Q: What surface does the binder cover on this target, a DUF2384 domain-containing protein from Rheinheimera?

Target sequence: MTKQVKNKTSEAELRNYKAVQFAASNLFDGDMAATHKWLNEPVYGLGDKAPVNMLSSETETQQVLDLIGRLEHGVFS

Starting nanobody: QVQLQESGGGLVQPGGSLRLSCAASGSVSKILNTGWYRQPPGKQREWVATITDSDRIFYADSVKGRFAISRDNAKNTVYLQMNDLKPEDTAVYYCNAETQISESWGQGTQVTVSS

Here is the predicted structure of the unmutated complex.
């Protein structure tokens, strides 16, 4: 049997998106333009993937959240 | 703060179409997500569709392929195009806007799908 390619429900993907969106907004102190740019452009620490393209997988979502956490410590410490 | 005003509801026959509008005012530049929810008679409010500030779009499974959400940034208005309407789509439809710190709701617009 061929593996299903379809990912999680749209509701789960929205939840993942909002988690990353909120974390990124906090990283940029509520700067909406910076948040939008970061989410939609390739990021070196994510293998040149845009964060918005990593949100249908729990594993990839966590990679994005972990990177944001590292950036907050490096930026603010 | 953000204020929201829905419009476009009404009575329509099964198979028909309606377009809902959600006009936003106030601190509109702070909106992260705008969404549509609905409350069918005697049921809890349920999520329908969301559009993000990055133009990502999400739909509940029950409306995929029939509903389309869109945004006109010049008018600060989000739309919900509803096609192939069914009696089970009958509900009060609410617009919702989220900022980093707050959430705003419109007053709702009634959609009734009946013969």
């Amino acid at each position: 049997m061929t593996k299903q390619v379809k990912n999680k429900t749209s509701e789960a993907e929205l939840r993942n998106y909002k988690a990353v969106q909120f974390a990124a907004s906090n990283l940029f102190d509520g700067d909406m333009a910076a948040t939008h740019k970061w989410l939609n452009e390739p990021v070196y620490g994510l293998g040149d993937k845009a964060p918005v393209n990593m949100l249908s997988s729990e594993t990839e979502t966590q990679q994005v959240l972990d990177l944001i956490g590292r950036l907050e410590h490096g930026v603010f410490s | 703060q953000v204020q929201l005003q829905e419009s476009g509801g009404g009575l329509v026959q099964p198979g028909g179409s309606l377009r809902l509008s959600c006009a936003a005012s106030g601190s509109v530049s702070k909106i992260l997500n705008t969404g549509w929810y609905r409350q069918p008679p005697g049921k809890q409010r349920e999520w329908v569709a969301t559009i993000t500030d990055s133009d990502r779009i999400f739909y509940a499974d029950s409306v995929k392929g029939r509903f389309a959400i869109s945004r006109d940034n010049a008018k600060n208005t989000v739309y919900l195009q509803m096609n192939d309407l069914k009696p089970e789509d009958t509900a009060v439809y609410y617009c919702n806007a989220e900022t980093q710190i707050s959430e705003s709701w419109g007053q709702g617009t009634q959609v009734t799908v009946s013969s």

A: A mostly helical face, running from the target's Ser10 past Leu14, Tyr17 and Gln21 to Ser25, with Met32 and Val52 alongside. All three CDRs and some framework residues take part. Numbering is sequential along each chain and follows no antibody scheme. Every structure and binding effect here is computed, and none is measured. Each step makes substitutions in the template, the best nanobody so far.

Q: What does Arg56Gln do in CDR2?

A: Predicted binding is unchanged, so the starting design remains the template. Arginine rests against target Tyr17 and hydrogen-bonds to the backbone of target Val52. Glutamine gives up that bond but touches both residues, suggesting that the positive charge is dispensable.

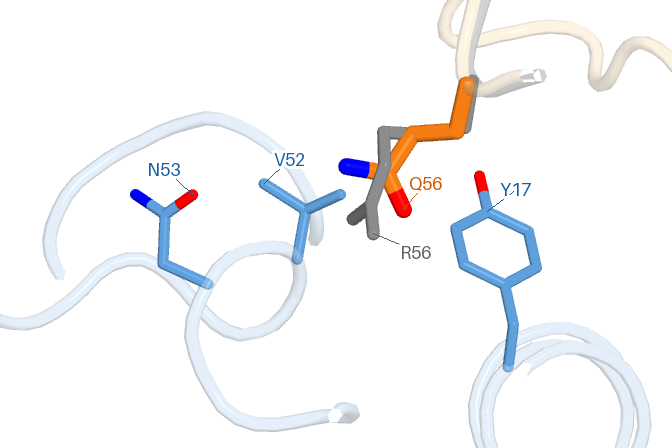
Arg56Gln near target Tyr17 and Val52, with the old side chain gray, the new one orange and target residues blue. In every panel, a dashed line is a polar contact in that particular model; some don't hold up in repeat predictions, and the text doesn't count them.

Q: And Gln100Lys, in CDR3?

A: It ranks level with the template and is not kept. Glutamine packs and hydrogen-bonds at target Ser25, whereas lysine bonds to neighboring Asn26, and binder Ser54 gains contact with target His36. One polar partner seems as good as the other.

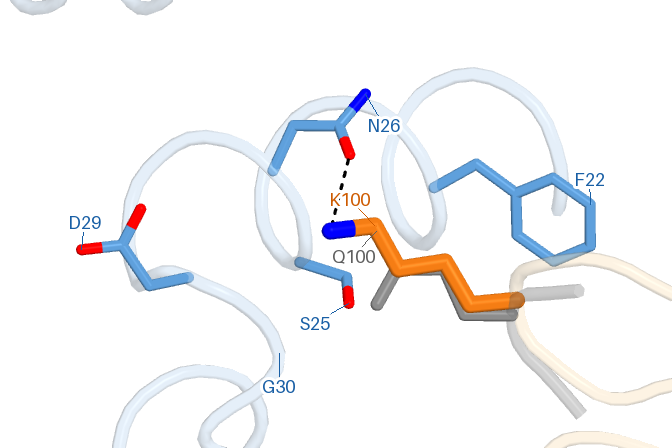
Gln100Lys beside target Ser25 and Asn26.

Q: What about Arg56His with Phe58Arg, both in CDR2?

A: The pair scores far below the template and is dropped. The complex can no longer be modelled with confidence, so the new contacts are unknown. Phe58 normally lies against target Glu13, Leu14 and Tyr17, and a charged arginine may suit that largely nonpolar patch poorly, but either substitution could be responsible.

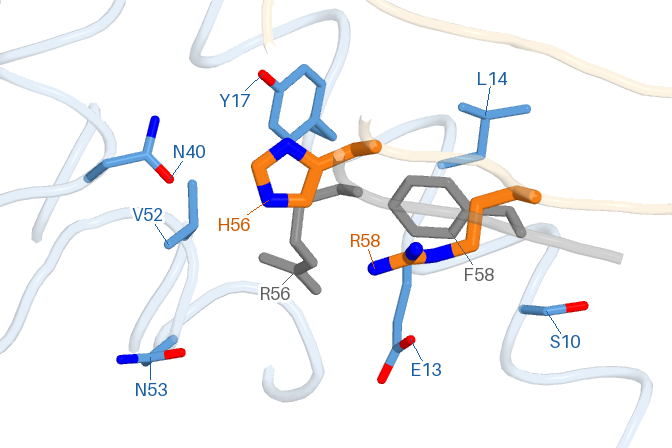
Arg56His and Phe58Arg near target Glu13, Leu14, Tyr17 and Val52.

Q: How does Arg56Asn fare?

A: It makes no appreciable difference in silico, and the template stays. The shorter asparagine loses the bond to target Val52 but both packs against and hydrogen-bonds to target Tyr17. Binder Ser54 again meets target His36. Keeping in touch with the tyrosine may be enough at this position.

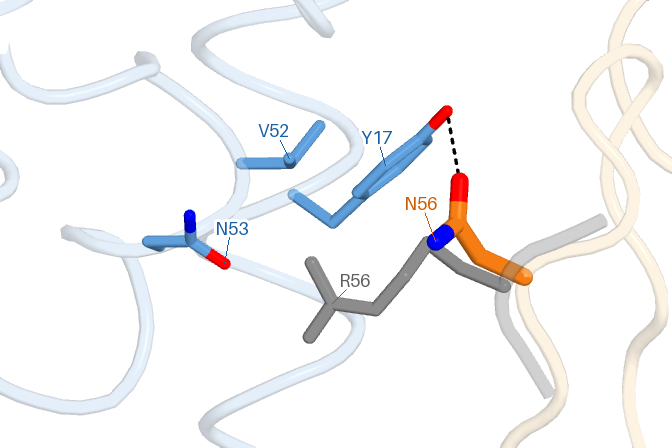
Arg56Asn near target Tyr17 and Val52.

Q: What happens with Phe58Ser?

A: It is predicted to impair binding severely and is discarded. The nanobody adopts a different pose, with serine bonding to the backbone of target Glu11 and touching Glu11, Leu14 and Arg15. Serine is probably too small to replace the ring that covers the target's Glu13, Leu14 and Tyr17.

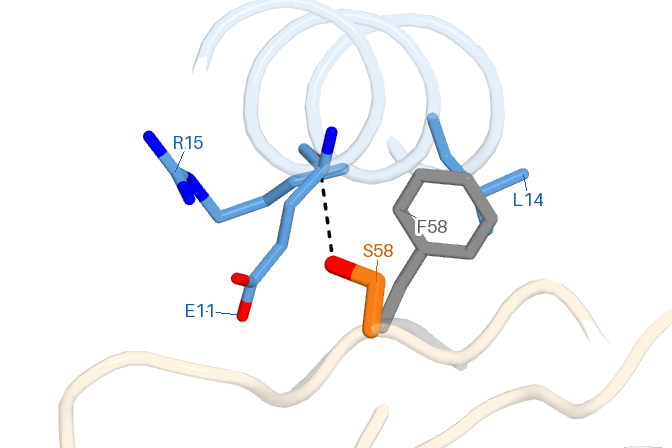
Phe58Ser near target Glu11, Leu14 and Arg15, with the old binder laid onto the new pose.

Q: And Phe58His?

A: This ranks worse, so phenylalanine stays. Histidine still meets target Glu13 and Leu14 and adds hydrogen bonds to Ser10, but loses Tyr17. Binder Lys64 also loses its own bond to target Ser10. A smaller, more polar ring apparently replaces phenylalanine only in part.

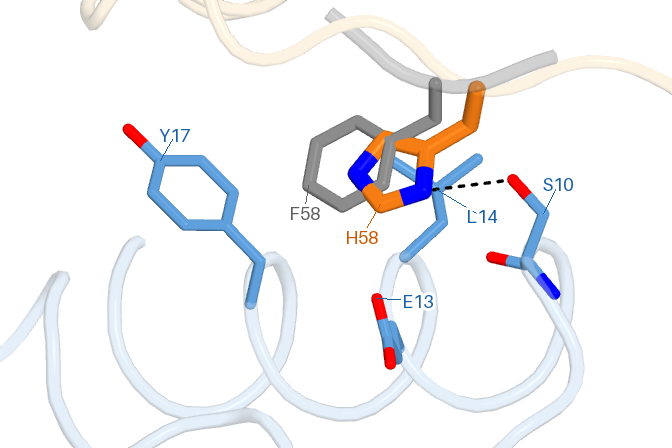
Phe58His among target Ser10, Glu13, Leu14 and Tyr17.

Q: What comes of Ser54Ala in CDR2 with Glu98Met in CDR3?

A: Predicted binding is reduced, and neither is kept. Ser54 only grazes the target, while alanine settles against its His36. Methionine touches target Lys18 but cannot form glutamate's salt bridge with it, and binder Gln100 shifts its hydrogen bond from target Ser25 to Asn26. The lost charge pair is a plausible cause, though the substitutions are not tested separately.

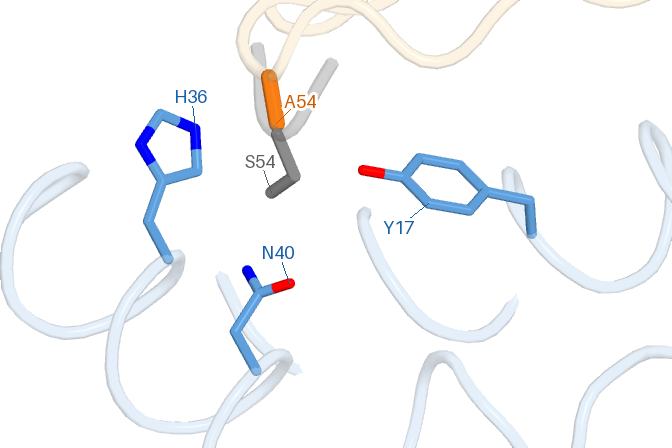
Ser54Ala near target Tyr17, His36 and Asn40.

Q: What about Leu32Ser in CDR1 with Asp53Asn in CDR2?

A: They score about the same as the template, which stands. Leu32 touches target Gln21 and Met32, and both its backbone and Asp53 hydrogen-bond to that glutamine. Afterwards, serine contacts target Phe22 and asparagine contacts target Met32. Both bonds go without a net penalty, perhaps because the new contacts compensate.

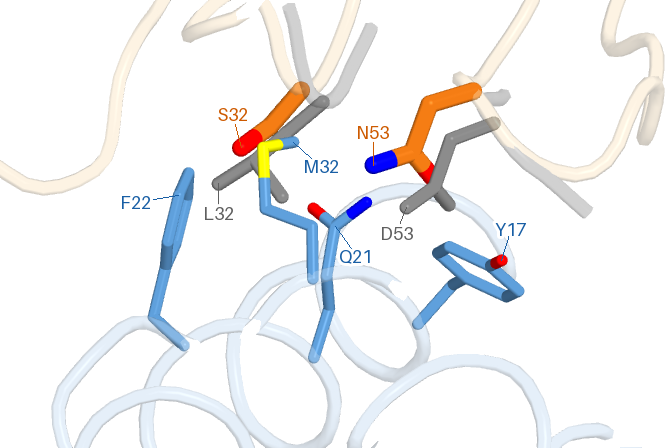
Leu32Ser and Asp53Asn near target Gln21, Phe22 and Met32.

Q: What does Asp53Phe do?

A: It is predicted to improve binding and becomes the template. In place of aspartate's hydrogen bond to target Gln21, the ring nestles against the target's Gln21, Met32, Thr35 and His36. Covering this broad patch with a large hydrophobic side chain is probably worth more than the polar link.

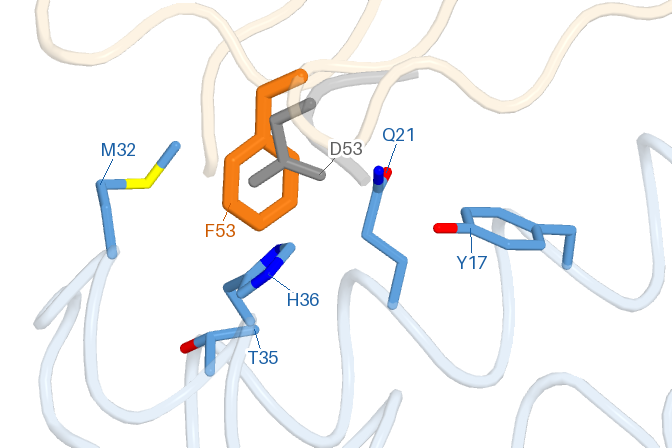
Asp53Phe among target Gln21, Met32, Thr35 and His36.

Q: How does Leu32Gln compare with that template?

A: The two rank alike, and leucine is retained. Glutamine keeps leucine's contacts with target Phe22 and Met32, but trades those with Gln21 for a hydrogen bond to Ser25. Binder Thr52 gains a bond to target Tyr17, while binder Phe53 loses target Gln21 and Thr35. Gains and losses appear to cancel.

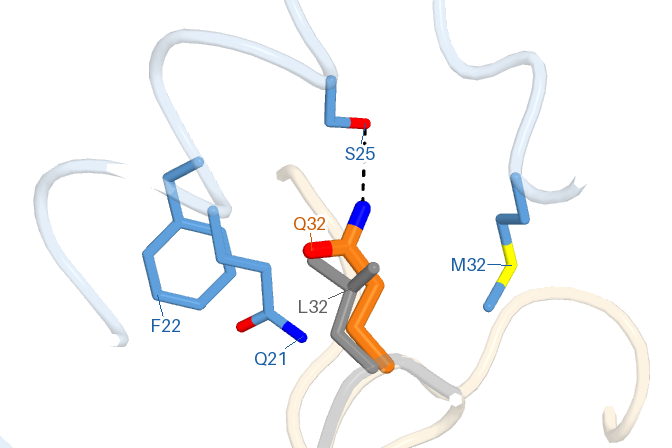
Leu32Gln near target Gln21, Phe22, Ser25 and Met32.

Q: And Tyr59Asn in CDR2 with Gln100Leu in CDR3?

A: This pair outperforms the template in silico, and both are carried forward. Position 59 bonds to target Ser10 through its backbone before and after, and binder Asp61 gains a bond to the same serine. Leucine replaces glutamine's hydrogen bonds to target Ser25 and Asn26 with packing against both. Nonpolar contact may suit that spot, but neither substitution can be credited alone.

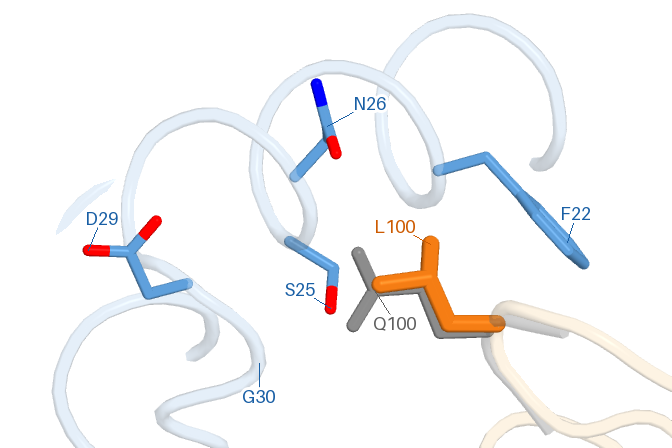
Gln100Leu near target Phe22, Ser25 and Asn26.

Q: What is the effect of Ser54Asp?

A: Predicted binding is improved, making this the new template. Serine here hydrogen-bonds to target His36. Aspartate bonds instead to target Tyr17 and Asn40, while lying against Tyr17 and His36. Binder Thr52 also bonds to target Tyr17, and binder Phe53 reaches target Leu39. Binder Arg56 now only packs against target Val52, and binder Asp61 loses its bond to target Ser10. The carboxylate, a good hydrogen-bond acceptor, probably helps seat CDR2 by bridging two donors.

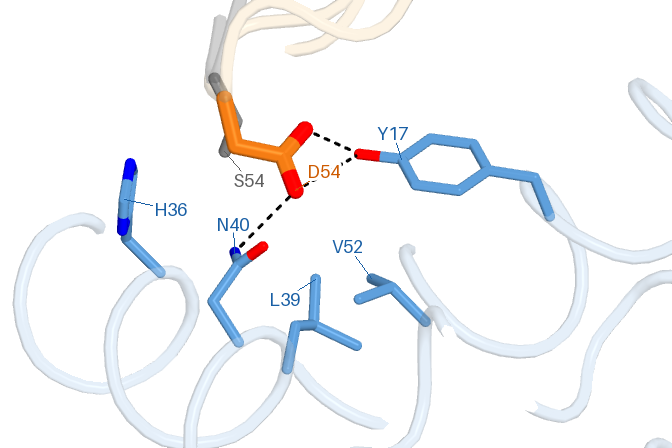
Ser54Asp among target Tyr17, His36 and Asn40.

Q: What about Arg56Leu with Phe58Met?

A: They rank far worse and are set aside. Leucine keeps target Tyr17 but loses Val52, and methionine touches the same residues as phenylalanine. Binder Asp61 regains target Ser10, but Thr52 loses its bond to target Tyr17, Asp54 its packing there, and Phe53 its contact with target Leu39. A flexible chain may support CDR2 less well than a flat ring, although the leucine could also contribute.

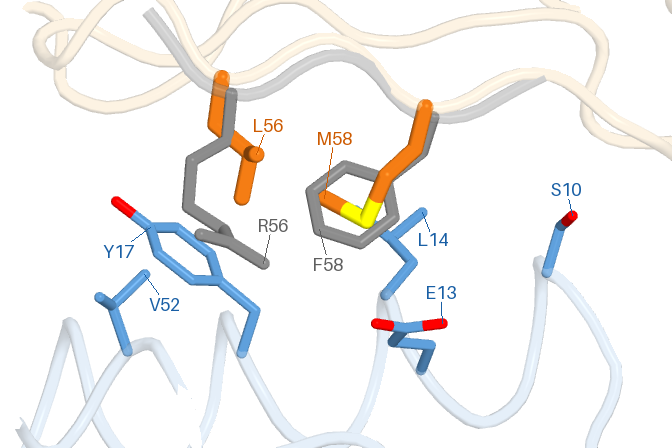
Arg56Leu and Phe58Met near target Glu13, Leu14, Tyr17 and Val52.

Q: How do Asn33Leu in CDR1 and Phe53Asp fare?

A: Predicted binding falls sharply, so the template is kept. Leucine contacts target Tyr17 and Lys18 but cannot make asparagine's hydrogen bond to Gln21, and aspartate barely reaches the patch that phenylalanine covers. Binder Leu32 loses its bond to target Gln21, and binder Thr52 and Asp54 loosen from target Tyr17. Undoing the favorable Asp53Phe likely explains some of this, leaving the share of Asn33Leu uncertain.

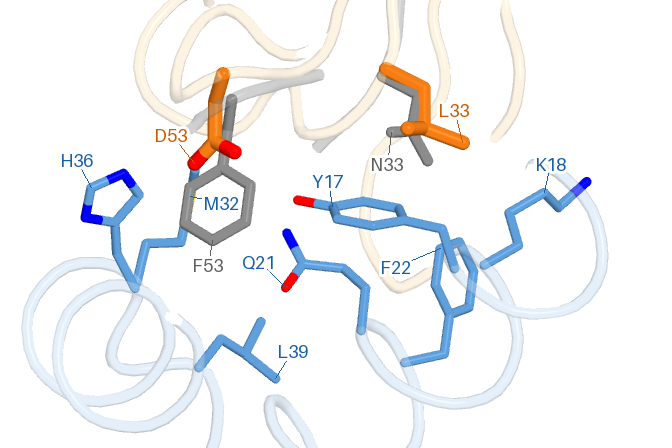
Asn33Leu and Phe53Asp near target Tyr17, Lys18, Gln21 and Met32.

Q: What does Ile57Ala do in CDR2?

A: It underperforms in silico and is not adopted. Neither side chain makes lasting contact with the target, yet binder Thr52 loses its bond to target Tyr17 and binder Asp54 stops packing there. Isoleucine may help hold the loop in shape.

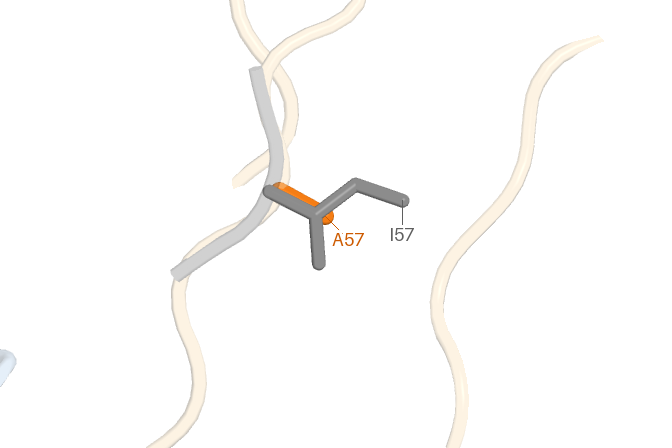
Ile57Ala, with no target residue close enough to be drawn.

Q: And Ile31Ala, in CDR1?

A: It scores far below the template, so isoleucine stays. Both residues merely brush target Met32, so direct contact does not explain the drop. The same Thr52 and Asp54 contacts with target Tyr17 disappear, and binder Phe53 loses target Leu39. The isoleucine's bulk may brace the neighboring CDR2.

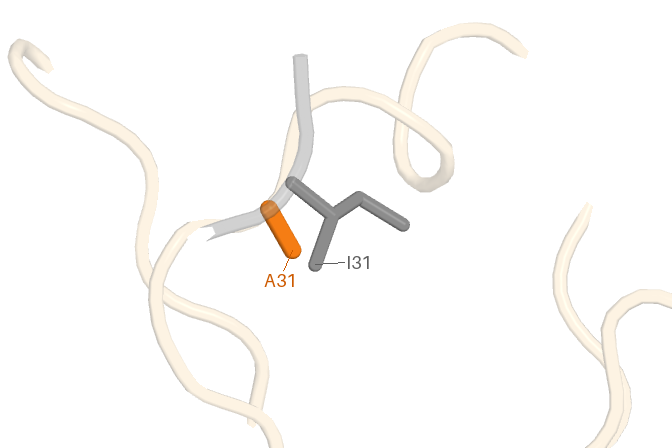
Ile31Ala, with no target residue near enough to be shown.

Q: What about Thr34Met, also in CDR1?

A: Predicted binding is essentially unchanged, and threonine stays. Neither residue engages the target steadily, and the longer side chain seems to fit without disturbing the interface.

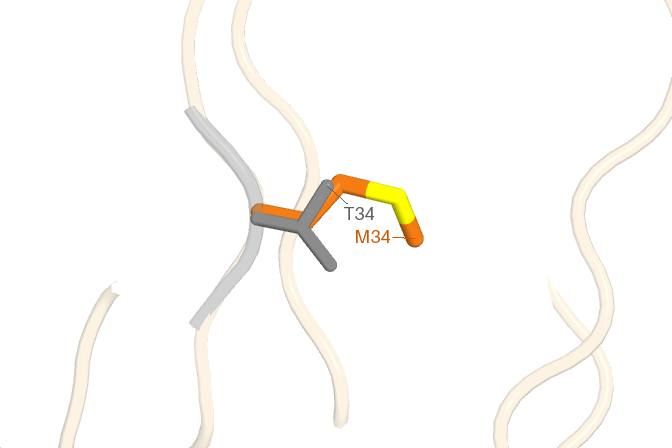
Thr34Met, with no target residue close enough to appear.

Q: How does Phe53Leu fare?

A: It is predicted to impair binding greatly and is not kept. Leucine holds on to target Met32 but loses Gln21, Thr35, His36 and Leu39. Being hydrophobic is apparently insufficient, and the patch seems to need the ring's breadth and reach.

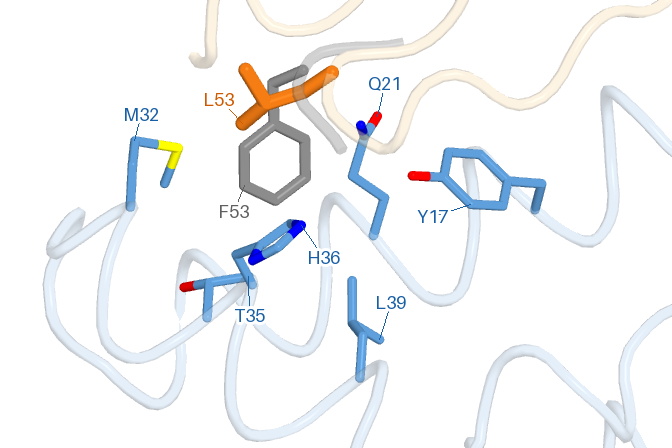
Phe53Leu near target Gln21, Met32, Thr35, His36 and Leu39.

Q: Which design ranks best overall?

A: The one carrying Asp53Phe, Ser54Asp, Tyr59Asn and Gln100Leu. It ranks far above the start, and its interface is predicted with confidence.

Final nanobody: QVQLQESGGGLVQPGGSLRLSCAASGSVSKILNTGWYRQPPGKQREWVATITFDDRIFNADSVKGRFAISRDNAKNTVYLQMNDLKPEDTAVYYCNAETLISESWGQGTQVTVSS

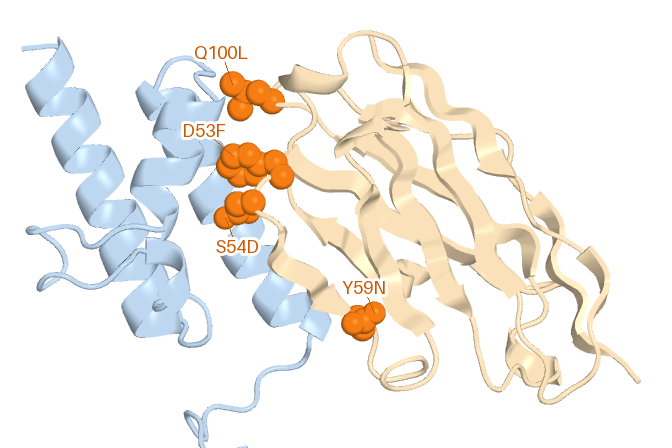
The whole final complex, with the target pale blue, the binder pale orange and side chains that differ from the start as orange spheres.

Q: What does this target want from a binder?

A: The predictions favor two aromatic anchors in CDR2: Phe53 on the target patch formed by Gln21, Met32, Thr35, His36 and Leu39, and Phe58 on the target's Glu13, Leu14 and Tyr17. Between them, they favor a hydrogen-bond acceptor, Asp54, bridging target Tyr17 and Asn40, with binder Thr52 also bonding to that tyrosine.

The best design also keeps Asn33 bonded to target Gln21 and Glu98 paired with target Lys18, though neither is tested alone, and Leu100 and Asn59 are favored only as a pair. Binder Trp47 and Thr50 cover target Leu14 but are never varied. There appears to be room for polar alternatives at binder positions 32 and 56, and for methionine at 34.

The predictions argue against smaller or more polar replacements for either phenylalanine, and against trimming Ile31 or Ile57 to alanine, since both seem to support the binding loops while hardly meeting the target themselves.